Researcher: This site on 5-aminolevulic acid synthase from Rhodobacterales mixes greasy helix and strand surfaces with glutamates and polar loops. A binder must cover the hydrophobic parts without stranding polar groups away from water.

The target is: MGRKTMRTAGILAAVLWAGIAQAQDVPVETGVNGGSAVSLYLHPFLTPEEVSTLRVVASNEQALSLFVSSRSGHAALAVSPEDGFVRSGAPVPSAVALGDLPDAAAARMAALAECDKLRKGAAPCVVVLEVAPSS

The starting antibody Fv is: VH: EVQLVQSGAEVKKPGASVKVSCKASGYNFTSHFIHWVRQAPGQGLEWIGYINPQNGSTTYRRKFQGRVTMTADTSTSTVYMELSSLRSEDTAVYYCARDSIFSFAFFMWGQGTLVTVSS VL: DVQVTQSPSSLSASVGDRVTITCRSSQSIDDSSPINSLSWYLHKPGKAPQLLIYEASKRASGVPDRFSGSGSGTDFTLTISSLQPEDFATYYCQQSDIDLLTFGQGTKVEIK

Predicted starting complex, target first:
């Protein structure tokens, strides 16, 4: 048993645990796009197409502008884990994108509430994308 | 079920205005843009513009700027397109269409509204 | 202004034929944005247009697998691998950008 190598692995494991703890079960990608702070919550249920779409929104100002019409407002995208937001080549009715909200909590709460009303699955909706002013 | 239901056919004289409605149901109305597309007899599809129902912001093809106005009523989940100073060339079927959240691919279309402009 | 040109303008074909329609844009499609993309539609008289392909190659829900899209940059292709009776229609490509959407002039597919 290499327990002494576990102390070195423990430092690396601590870094890995800190990364996992920071994500709170999911990886988080953050960035700045055209004066907005963007946070992507890359839940495991997201398909490669959905992840690719979120990354384009995070990095391309034109794509973001469809989601957020004002850089001064807050926005959120809420999706049902079972429904997603693009599945089988069609948009998903339960996916909710709201922008121009006064703060992040308002955006999250409104998007989650509407998504939960429309979802077909039992699992509660989650936020997969947040946008805030970069002030 | 997602639906876009448009108002009925209109007959107008040159110089008049027409206002076509598009009532949305089955989804969160403010989460998607509504586009307008028309087809004149014997012609292809022509994009007119879009509205973001969340805040009322609009973008119009330059050809229609100054003659088209789009509005949204969130209380009735209805978008309106008004085209003014009508000419015979404006005779067409007018469609509303809904995009995908992050894409201008039109997955859902209204049934179309025939607008006839004749003296 | 972006110009989008389809070829051919019309064609005659029989059931079972492989049909290929091309779409050329005067501006390159920026694949770093889903808003700047290319779509294909089917349109029959008296009906609303029907989305077939989005983002150049992705098949919309309910569209049969005989329809496929390909291409990048300025040159795009819609292929119908084995034409069916319900496929006789006019086909349109559409290039999108945030402030301008442009349809091709259409390709009418007629029975031979």
């Amino acid at each position: 048993m290499g327990r002494k190598t576990m102390r070195t692995a423990g430092i690396l494991a601590a870094v890995l645990w800190a990364g996992i703890a920071q994500a709170q079960d999911v990886p988080v990608e953050t960035g700045v796009n055209g004066g907005s702070a963007v946070s992507l919550y890359l839940h495991p249920f997201l398909t490669p197409e959905e992840v690719s779409t979120l990354r384009v929104v995070a990095s391309n100002e034109q794509a973001l502008s469809l989601f957020v019409s004002s850089r001064s407002g807050h926005a959120a995208l809420a999706v049902s884990p079972e429904d997603g937001f693009v599945r089988s080549g069609a948009p998903v009715p339960s996916a909710v994108a709201l922008g121009d909200l006064p703060d992040a909590a308002a955006a999250r709460m409104a998007a989650l509430a509407e998504c939960d009303k429309l979802r077909k699955g039992a699992a509660p909706c989650v936020v997969v994308l947040e946008v805030a002013p970069s002030s | 079920e997602v639906q876009l239901v448009q108002s009925g056919a209109e007959v107008k004289k040159p110089g008049a205005s027409v206002k076509v409605s598009c009532k949305a149901s089955g989804y969160n109305f403010t989460s998607h843009f509504i586009h307008w597309v028309r087809q004149a007899p014997g012609q292809g599809l022509e994009w007119i513009g879009y509205i973001n129902p969340q805040n009322g912001s609009t973008t119009y093809r330059r050809k229609f700027q100054g003659r088209v106005t789009m509005t949204a009523d969130t209380s009735t989940s209805t978008v309106y397109m008004e085209l003014s100073s009508l000419r015979s060339e404006d005779t067409a079927v007018y469609y509303c269409a809904r995009d995908s959240i992050f894409s201008f691919a039109f997955f859902m279309w209204g049934q179309g509204t025939l607008v006839t402009v004749s003296s | 202004d972006v110009q989008v040109t389809q070829s051919p303008s019309s064609l005659s074909a029989s059931v079972g034929d492989r049909v290929t329609i091309t779409c050329r844009s005067s501006q390159s499609i920026d694949d770093s944005s889903p808003i700047n993309s290319l779509s294909w539609y089917l349109h029959k008289p008296g009906k609303a247009p029907q989305l077939l392909i989005y983002e150049a190659s992705k098949r919309a829900s309910g569209v049969p697998d005989r329809f496929s899209g390909s291409g990048s940059g300025t040159d795009f292709t819609l292929t119908i691998s084995s034409l069916q009776p319900e496929d006789f229609a006019t086909y349109y490509c559409q290039q999108s950008d945030i402030d301008l959407l442009t349809f091709g002039q259409g390709t009418k597919v007629e029975i031979k």

Modeller: Structures and outcomes here all come from computed predictions, with nothing measured in a lab. H: and L: mark the antibody's heavy and light chains, each numbered sequentially, and unprefixed residues are the target's. Each step mutates the incumbent, the best design so far.

Researcher: I need a binder at least as good as the start. Does H:Phe102→Arg clear that bar?

Modeller: No, it is predicted to fall short. This CDR-H3 phenylalanine nestles among Thr53, Val57, Phe67, Leu77 and Phe85. The variant cannot be placed reliably, but burying a charge in that largely hydrophobic pocket is probably costly.

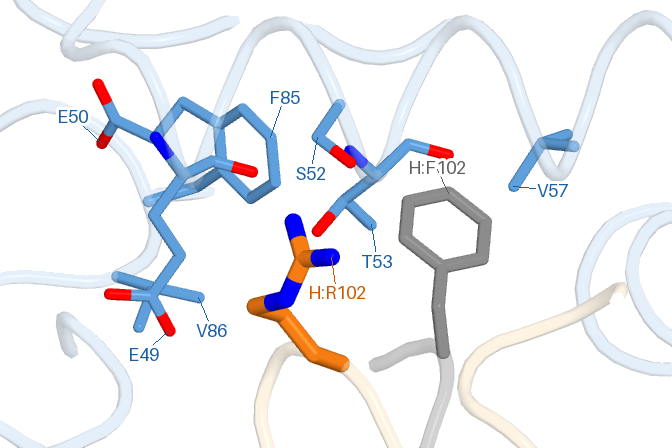
H:Phe102→Arg is laid onto the earlier pose near Thr53, Val57 and Phe85, with the old side chain grey, the new one orange and target residues blue. In every panel, a dashed line is a polar contact in that particular model; the text goes by what most predictions agree on, which may be fewer bonds.

Researcher: Is H:Phe104→Val + L:Ser61→Leu likely to harm binding?

Modeller: No, it is predicted to be neutral, and the incumbent stays. In CDR-H3, valine only grazes Leu66, where phenylalanine packs. In CDR-L2, leucine keeps the backbone hydrogen bond to Gly89 and adds contact with Ser88, while H:Met108 reaches Pro91. Gains may offset the loss.

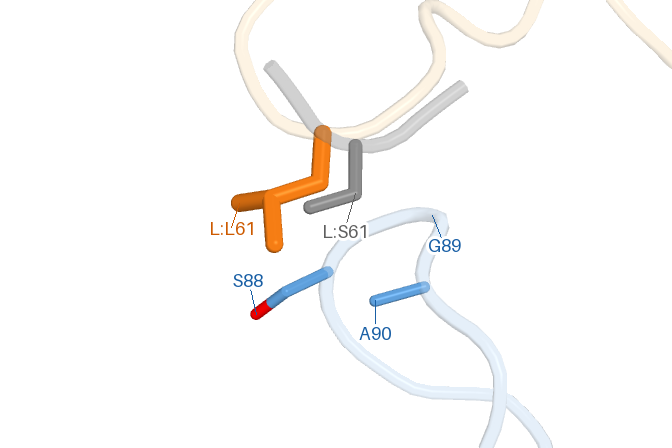
L:Ser61→Leu is shown beside Ser88, Gly89 and Ala90.

Researcher: Does H:Ser31→Ile + L:Ser32→Asp favour binding or disfavour it?

Modeller: The prediction disfavours it. H:Ser31 in CDR-H1 hydrogen-bonds to the Ala97 backbone, while L:Ser32 in CDR-L1 merely brushes Val56 and Asn60. Losing the heavy-chain hydroxyl may matter, but with two mutations and no dependable pose, the cause is unclear.

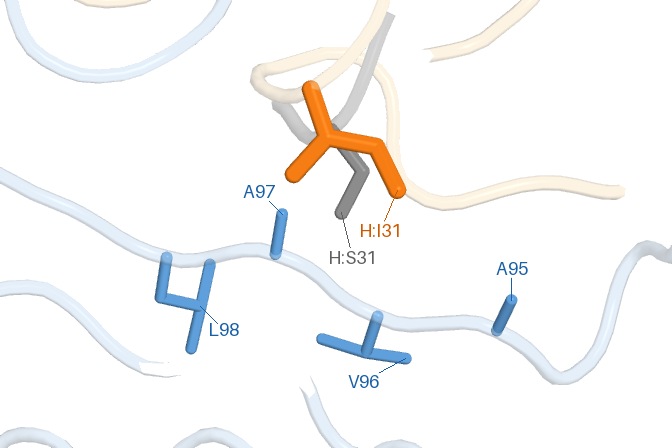
H:Ser31→Ile is shown with Val96, Ala97 and Leu98.

Researcher: Summarise the consequence of H:Gln54→Phe + L:Ile35→Tyr.

Modeller: Reduced predicted binding. H:Gln54 in CDR-H2 lies against Leu98 and hydrogen-bonds to the Gly99 backbone, which a phenylalanine side chain cannot do. L:Ile35 in CDR-L1 covers Gln62, Ala63 and Leu66. The variant's placement is uncertain, and this step cannot separate the mutations.

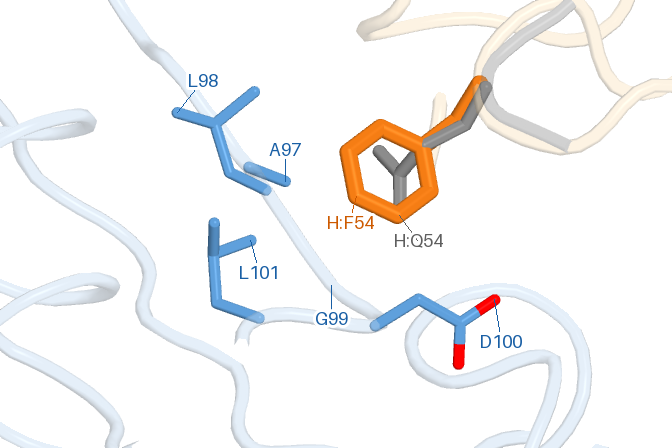
H:Gln54→Phe is laid onto the earlier pose near Leu98 and Gly99.

Researcher: After L:Ser33→Asp, does the binder attach better?

Modeller: Yes, it is expected to, and it becomes the incumbent. This CDR-L1 serine skims Val56, Asn60 and Ala63, whereas aspartate skims only Asn60. H:Gln54 gains a hydrogen bond to the Ala97 backbone, but H:Asn28 loses one to Glu114 and L:Ile35 leaves Gln62. These contacts do not clearly explain the gain.

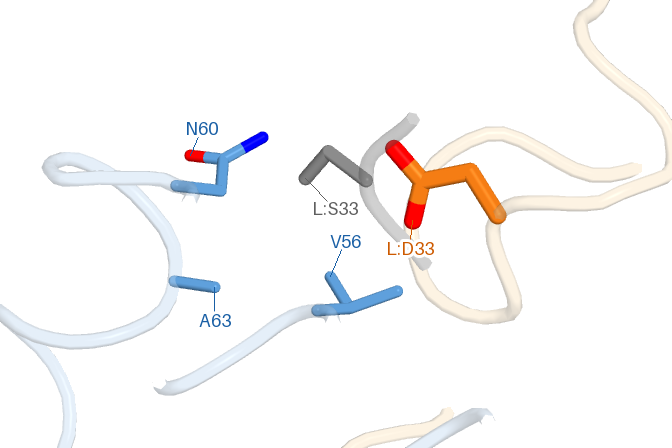
L:Ser33→Asp is shown with Val56, Asn60 and Ala63.

Researcher: Is L:Ile98→Gln at least as good as the incumbent?

Modeller: No, its modelled binding falls short. The CDR-L3 isoleucine rests on Gln62 and Leu66, and glutamine keeps only Gln62. L:Asp33 gains a hydrogen bond to Asn60, while H:Gln54 loses its bond to Ala97. Leu66 probably prefers a nonpolar neighbour.

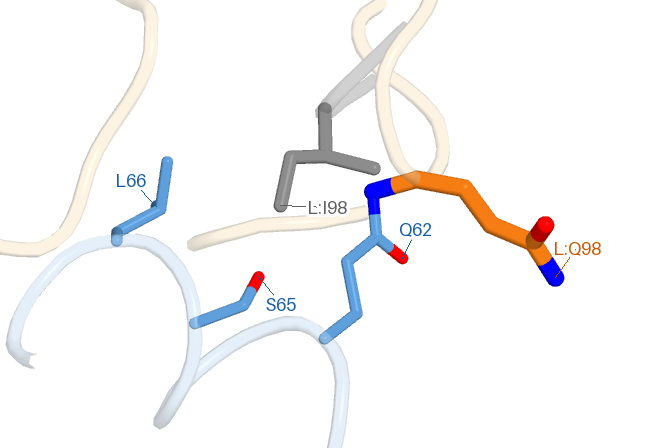
L:Ile98→Gln is shown beside Gln62, Ser65 and Leu66.

Researcher: Is H:Asn28→Ser + H:Thr30→Arg likely to be harmful?

Modeller: No, a large benefit is predicted, and both CDR-H1 mutations carry forward. Serine keeps asparagine's contact with Val96 and hydrogen-bonds to Glu114. Where threonine hardly reaches Ala97 and Leu98, arginine lies along Leu98 and forms a salt bridge with Glu114. Elsewhere, L:Ile35 regains Gln62, and L:Glu55 no longer sits near the like-charged Glu49. Giving Glu114 two partners plausibly helps, though neither mutation earns the credit alone.

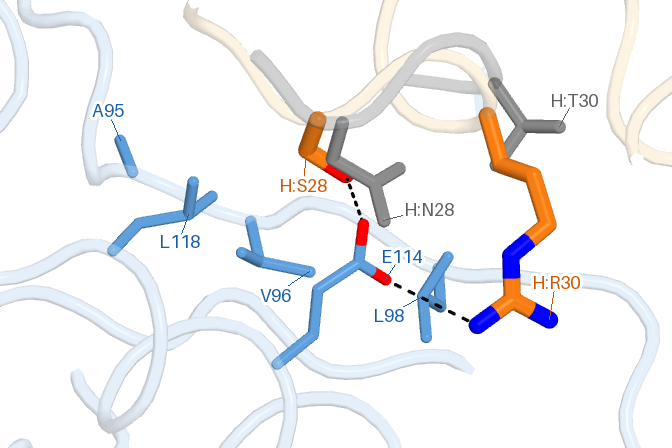
H:Asn28→Ser + H:Thr30→Arg is shown with Val96, Leu98 and Glu114.

Researcher: Does H:Tyr27→Val + L:Asp97→Tyr favour or disfavour binding?

Modeller: It strongly disfavours predicted binding. Valine in CDR-H1 still meets Pro93, but tyrosine in CDR-L3 gives up aspartate's hydrogen bond to Gln62 and finds no lasting contact. L:Ile35 trades Gln62 and Leu66 for Val56, and L:Ile98 also loses Gln62. The light chain's hold on that helix seems disturbed, though either mutation could contribute.

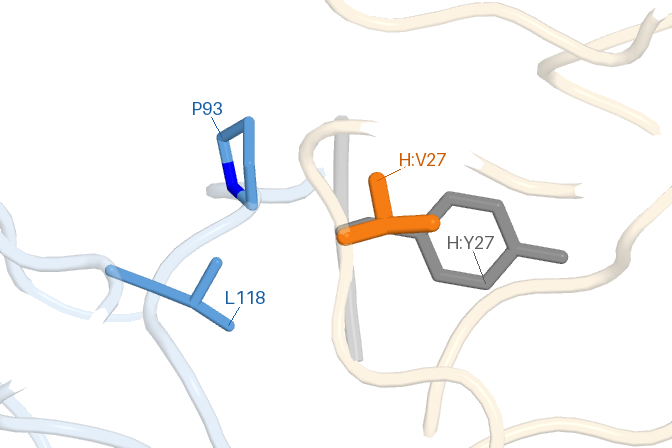
H:Tyr27→Val is shown with Pro93 and Leu118.

Researcher: Sum up the effect of H:Ser31→Ile + L:Asp97→His.

Modeller: Greatly reduced binding, as modelled. Isoleucine still touches Ala97 but loses serine's hydrogen bond there and its Val96 contact. Histidine drops the Gln62 bond. H:Phe107 gains Gly89, but H:Tyr27 leaves Pro93 and H:Ser28 loses Val96 and Glu114. A bulkier residue may dislodge CDR-H1, although it is not tested alone.

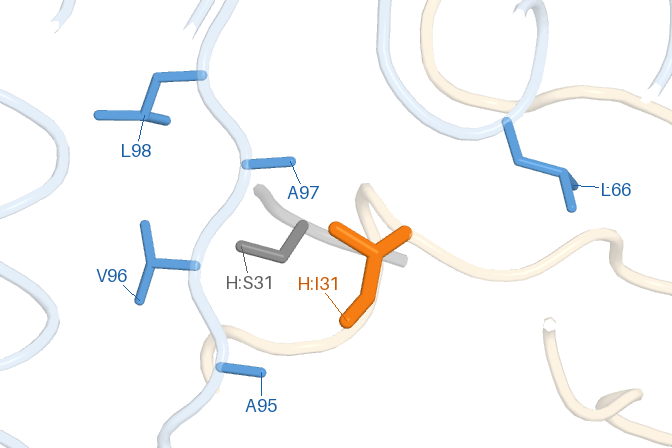
H:Ser31→Ile is shown with Leu66, Val96 and Ala97.

Researcher: With H:Ser57→Arg + L:Ile35→Tyr, does the binder attach better than before?

Modeller: Yes, it is predicted to, making this the incumbent. In CDR-H2, serine has no stable contact, while the longer arginine reaches Ser69 and hydrogen-bonds to it. Tyrosine keeps Ala63 and Leu66 but not Gln62, and H:Gln54 gains packing against Gly99. L:Asp97 loses its Gln62 bond, so that bond appears dispensable. The added reach may help, but the credit belongs to the pair.

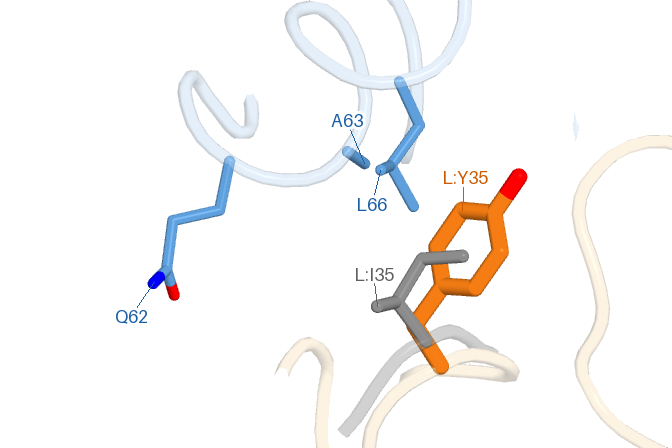
L:Ile35→Tyr is shown beside Gln62, Ala63 and Leu66.

Researcher: Does H:Phe102→Ala + L:Ile98→Asn at least match the incumbent?

Modeller: No, it falls far short in the prediction. Alanine touches only Val86, abandoning the ring's contacts with Thr53, Val57, Phe67, Leu77 and Leu129. Asparagine keeps Gln62 but loses Leu66, as glutamine does. H:Arg57 also lets go of Ser69. Stripping two hydrophobic patches is the likely cost.

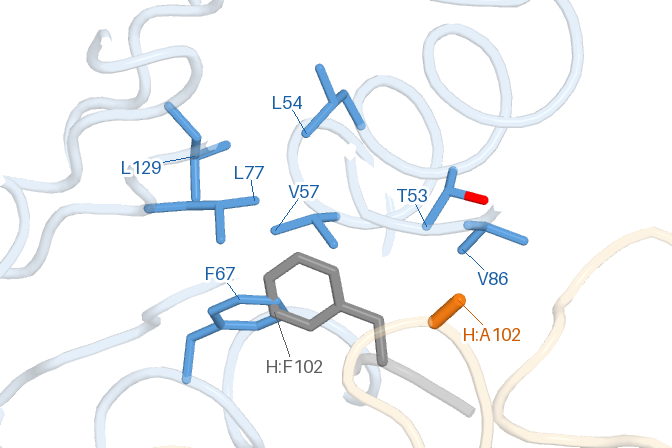
H:Phe102→Ala is shown among Val57, Phe67, Leu77, Val86 and Leu129.

Researcher: Is H:Phe107→Tyr likely to hurt binding?

Modeller: No, it is computed to be about neutral, so phenylalanine stays. Either ring at this CDR-H3 position sits against Ala90 and Pro91, and tyrosine adds Gly89. This target loop apparently accommodates a hydroxyl without rewarding it.

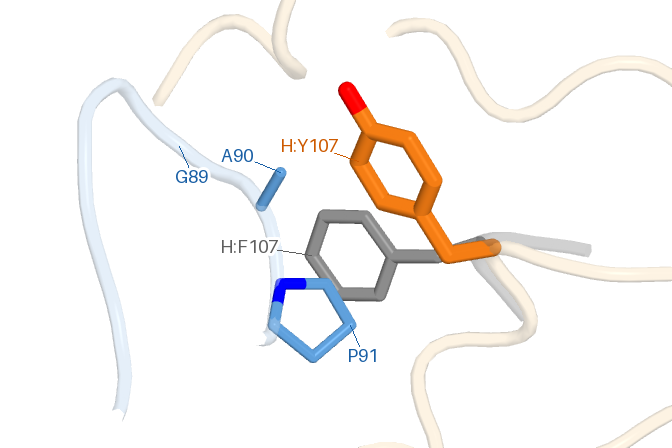
H:Phe107→Tyr is shown beside Gly89, Ala90 and Pro91.

Researcher: Is binding favoured or disfavoured by H:Ser28→Arg + H:Ser31→Arg?

Modeller: Heavily disfavoured, by prediction. Both serines sit against Val96, with H:Ser28 bonding to Glu114 and H:Ser31 to the Ala97 backbone. No trustworthy pose emerges for the variant, so crowding against the strand is only an inference.

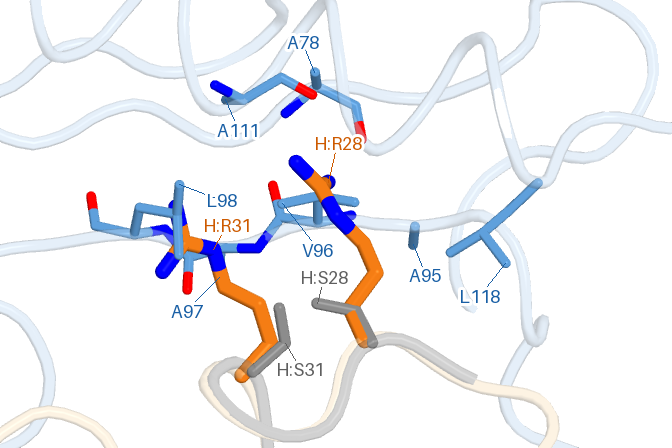
H:Ser28→Arg + H:Ser31→Arg is laid onto the earlier pose near Val96, Ala97 and Leu118.

Researcher: Summarise what H:Arg30→Thr + H:Gln54→Gly does.

Modeller: Predicted binding drops sharply. Threonine loses the Glu114 salt bridge and only grazes Leu98. Glycine, lacking a side chain, forfeits glutamine's packing and its hydrogen bonds to the Ala97 and Gly99 backbone. Both replacements seem too short for this surface, though their shares are unknown.

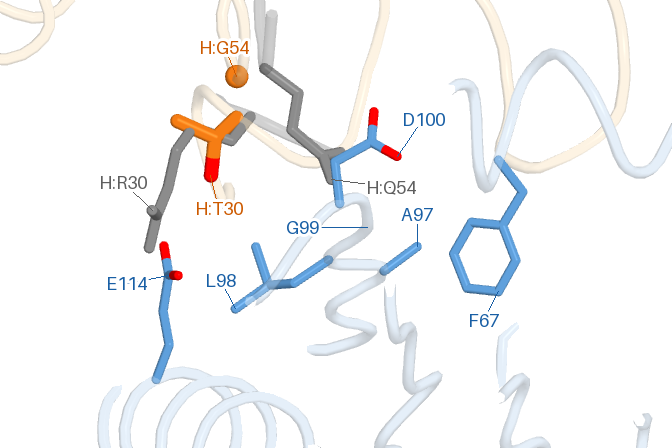
H:Arg30→Thr + H:Gln54→Gly is shown with Ala97, Leu98, Gly99 and Glu114.

Researcher: After H:Gly26→Leu + L:Ser32→Arg, does the binder attach better?

Modeller: No, it is expected to attach less well. Before and after, the CDR-H1 position only brushes Pro93, and the CDR-L1 position Val56. Elsewhere, H:Arg57 loses its Ser69 hydrogen bond and H:Ser100 leaves Pro91, while H:Phe107 gains Gly89. Local contacts do not explain the decline, which may be indirect.

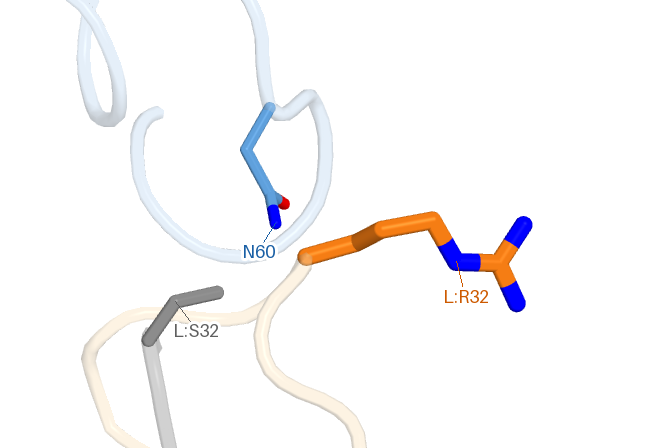
L:Ser32→Arg is shown near Asn60, with the old binder laid onto the new pose.

Researcher: Which design is best overall?

Modeller: The one carrying H:Asn28→Ser + H:Thr30→Arg + H:Ser57→Arg + L:Ser33→Asp + L:Ile35→Tyr. Its interface is confidently modelled, and its predicted binding is far better than the start's.

Its sequence is: VH: EVQLVQSGAEVKKPGASVKVSCKASGYSFRSHFIHWVRQAPGQGLEWIGYINPQNGRTTYRRKFQGRVTMTADTSTSTVYMELSSLRSEDTAVYYCARDSIFSFAFFMWGQGTLVTVSS VL: DVQVTQSPSSLSASVGDRVTITCRSSQSIDDSDPYNSLSWYLHKPGKAPQLLIYEASKRASGVPDRFSGSGSGTDFTLTISSLQPEDFATYYCQQSDIDLLTFGQGTKVEIK

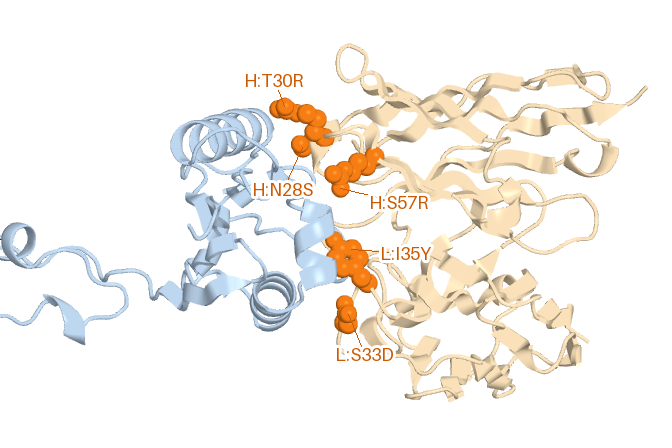
The whole final complex shows the target in pale blue, the binder in pale orange and side chains that differ from the start as orange spheres.

Researcher: What does this target want from a binder?

Modeller: The predictions favour a large hydrophobic ring, H:Phe102, in the pocket around Val57, Phe67 and Leu77, and nonpolar cover for Leu66, notably from L:Ile98. Along Val96 to Gly99 and at Glu114, they favour hydrogen-bonding side chains of suitable length: small H:Ser28 and H:Ser31, the longer amide of H:Gln54, and positive H:Arg30. They also favour L:Asp33, and H:Arg57 together with L:Tyr35.

They argue against charging or emptying the pocket, replacing L:Ile98 with an amide, putting bulk in place of those two serines, or shortening H:Arg30 and H:Gln54 together. Enlarging the fringe residues H:Gly26 and L:Ser32 is also disfavoured. Much of this rests on paired mutations, so it is firmer for the pairs than for single positions.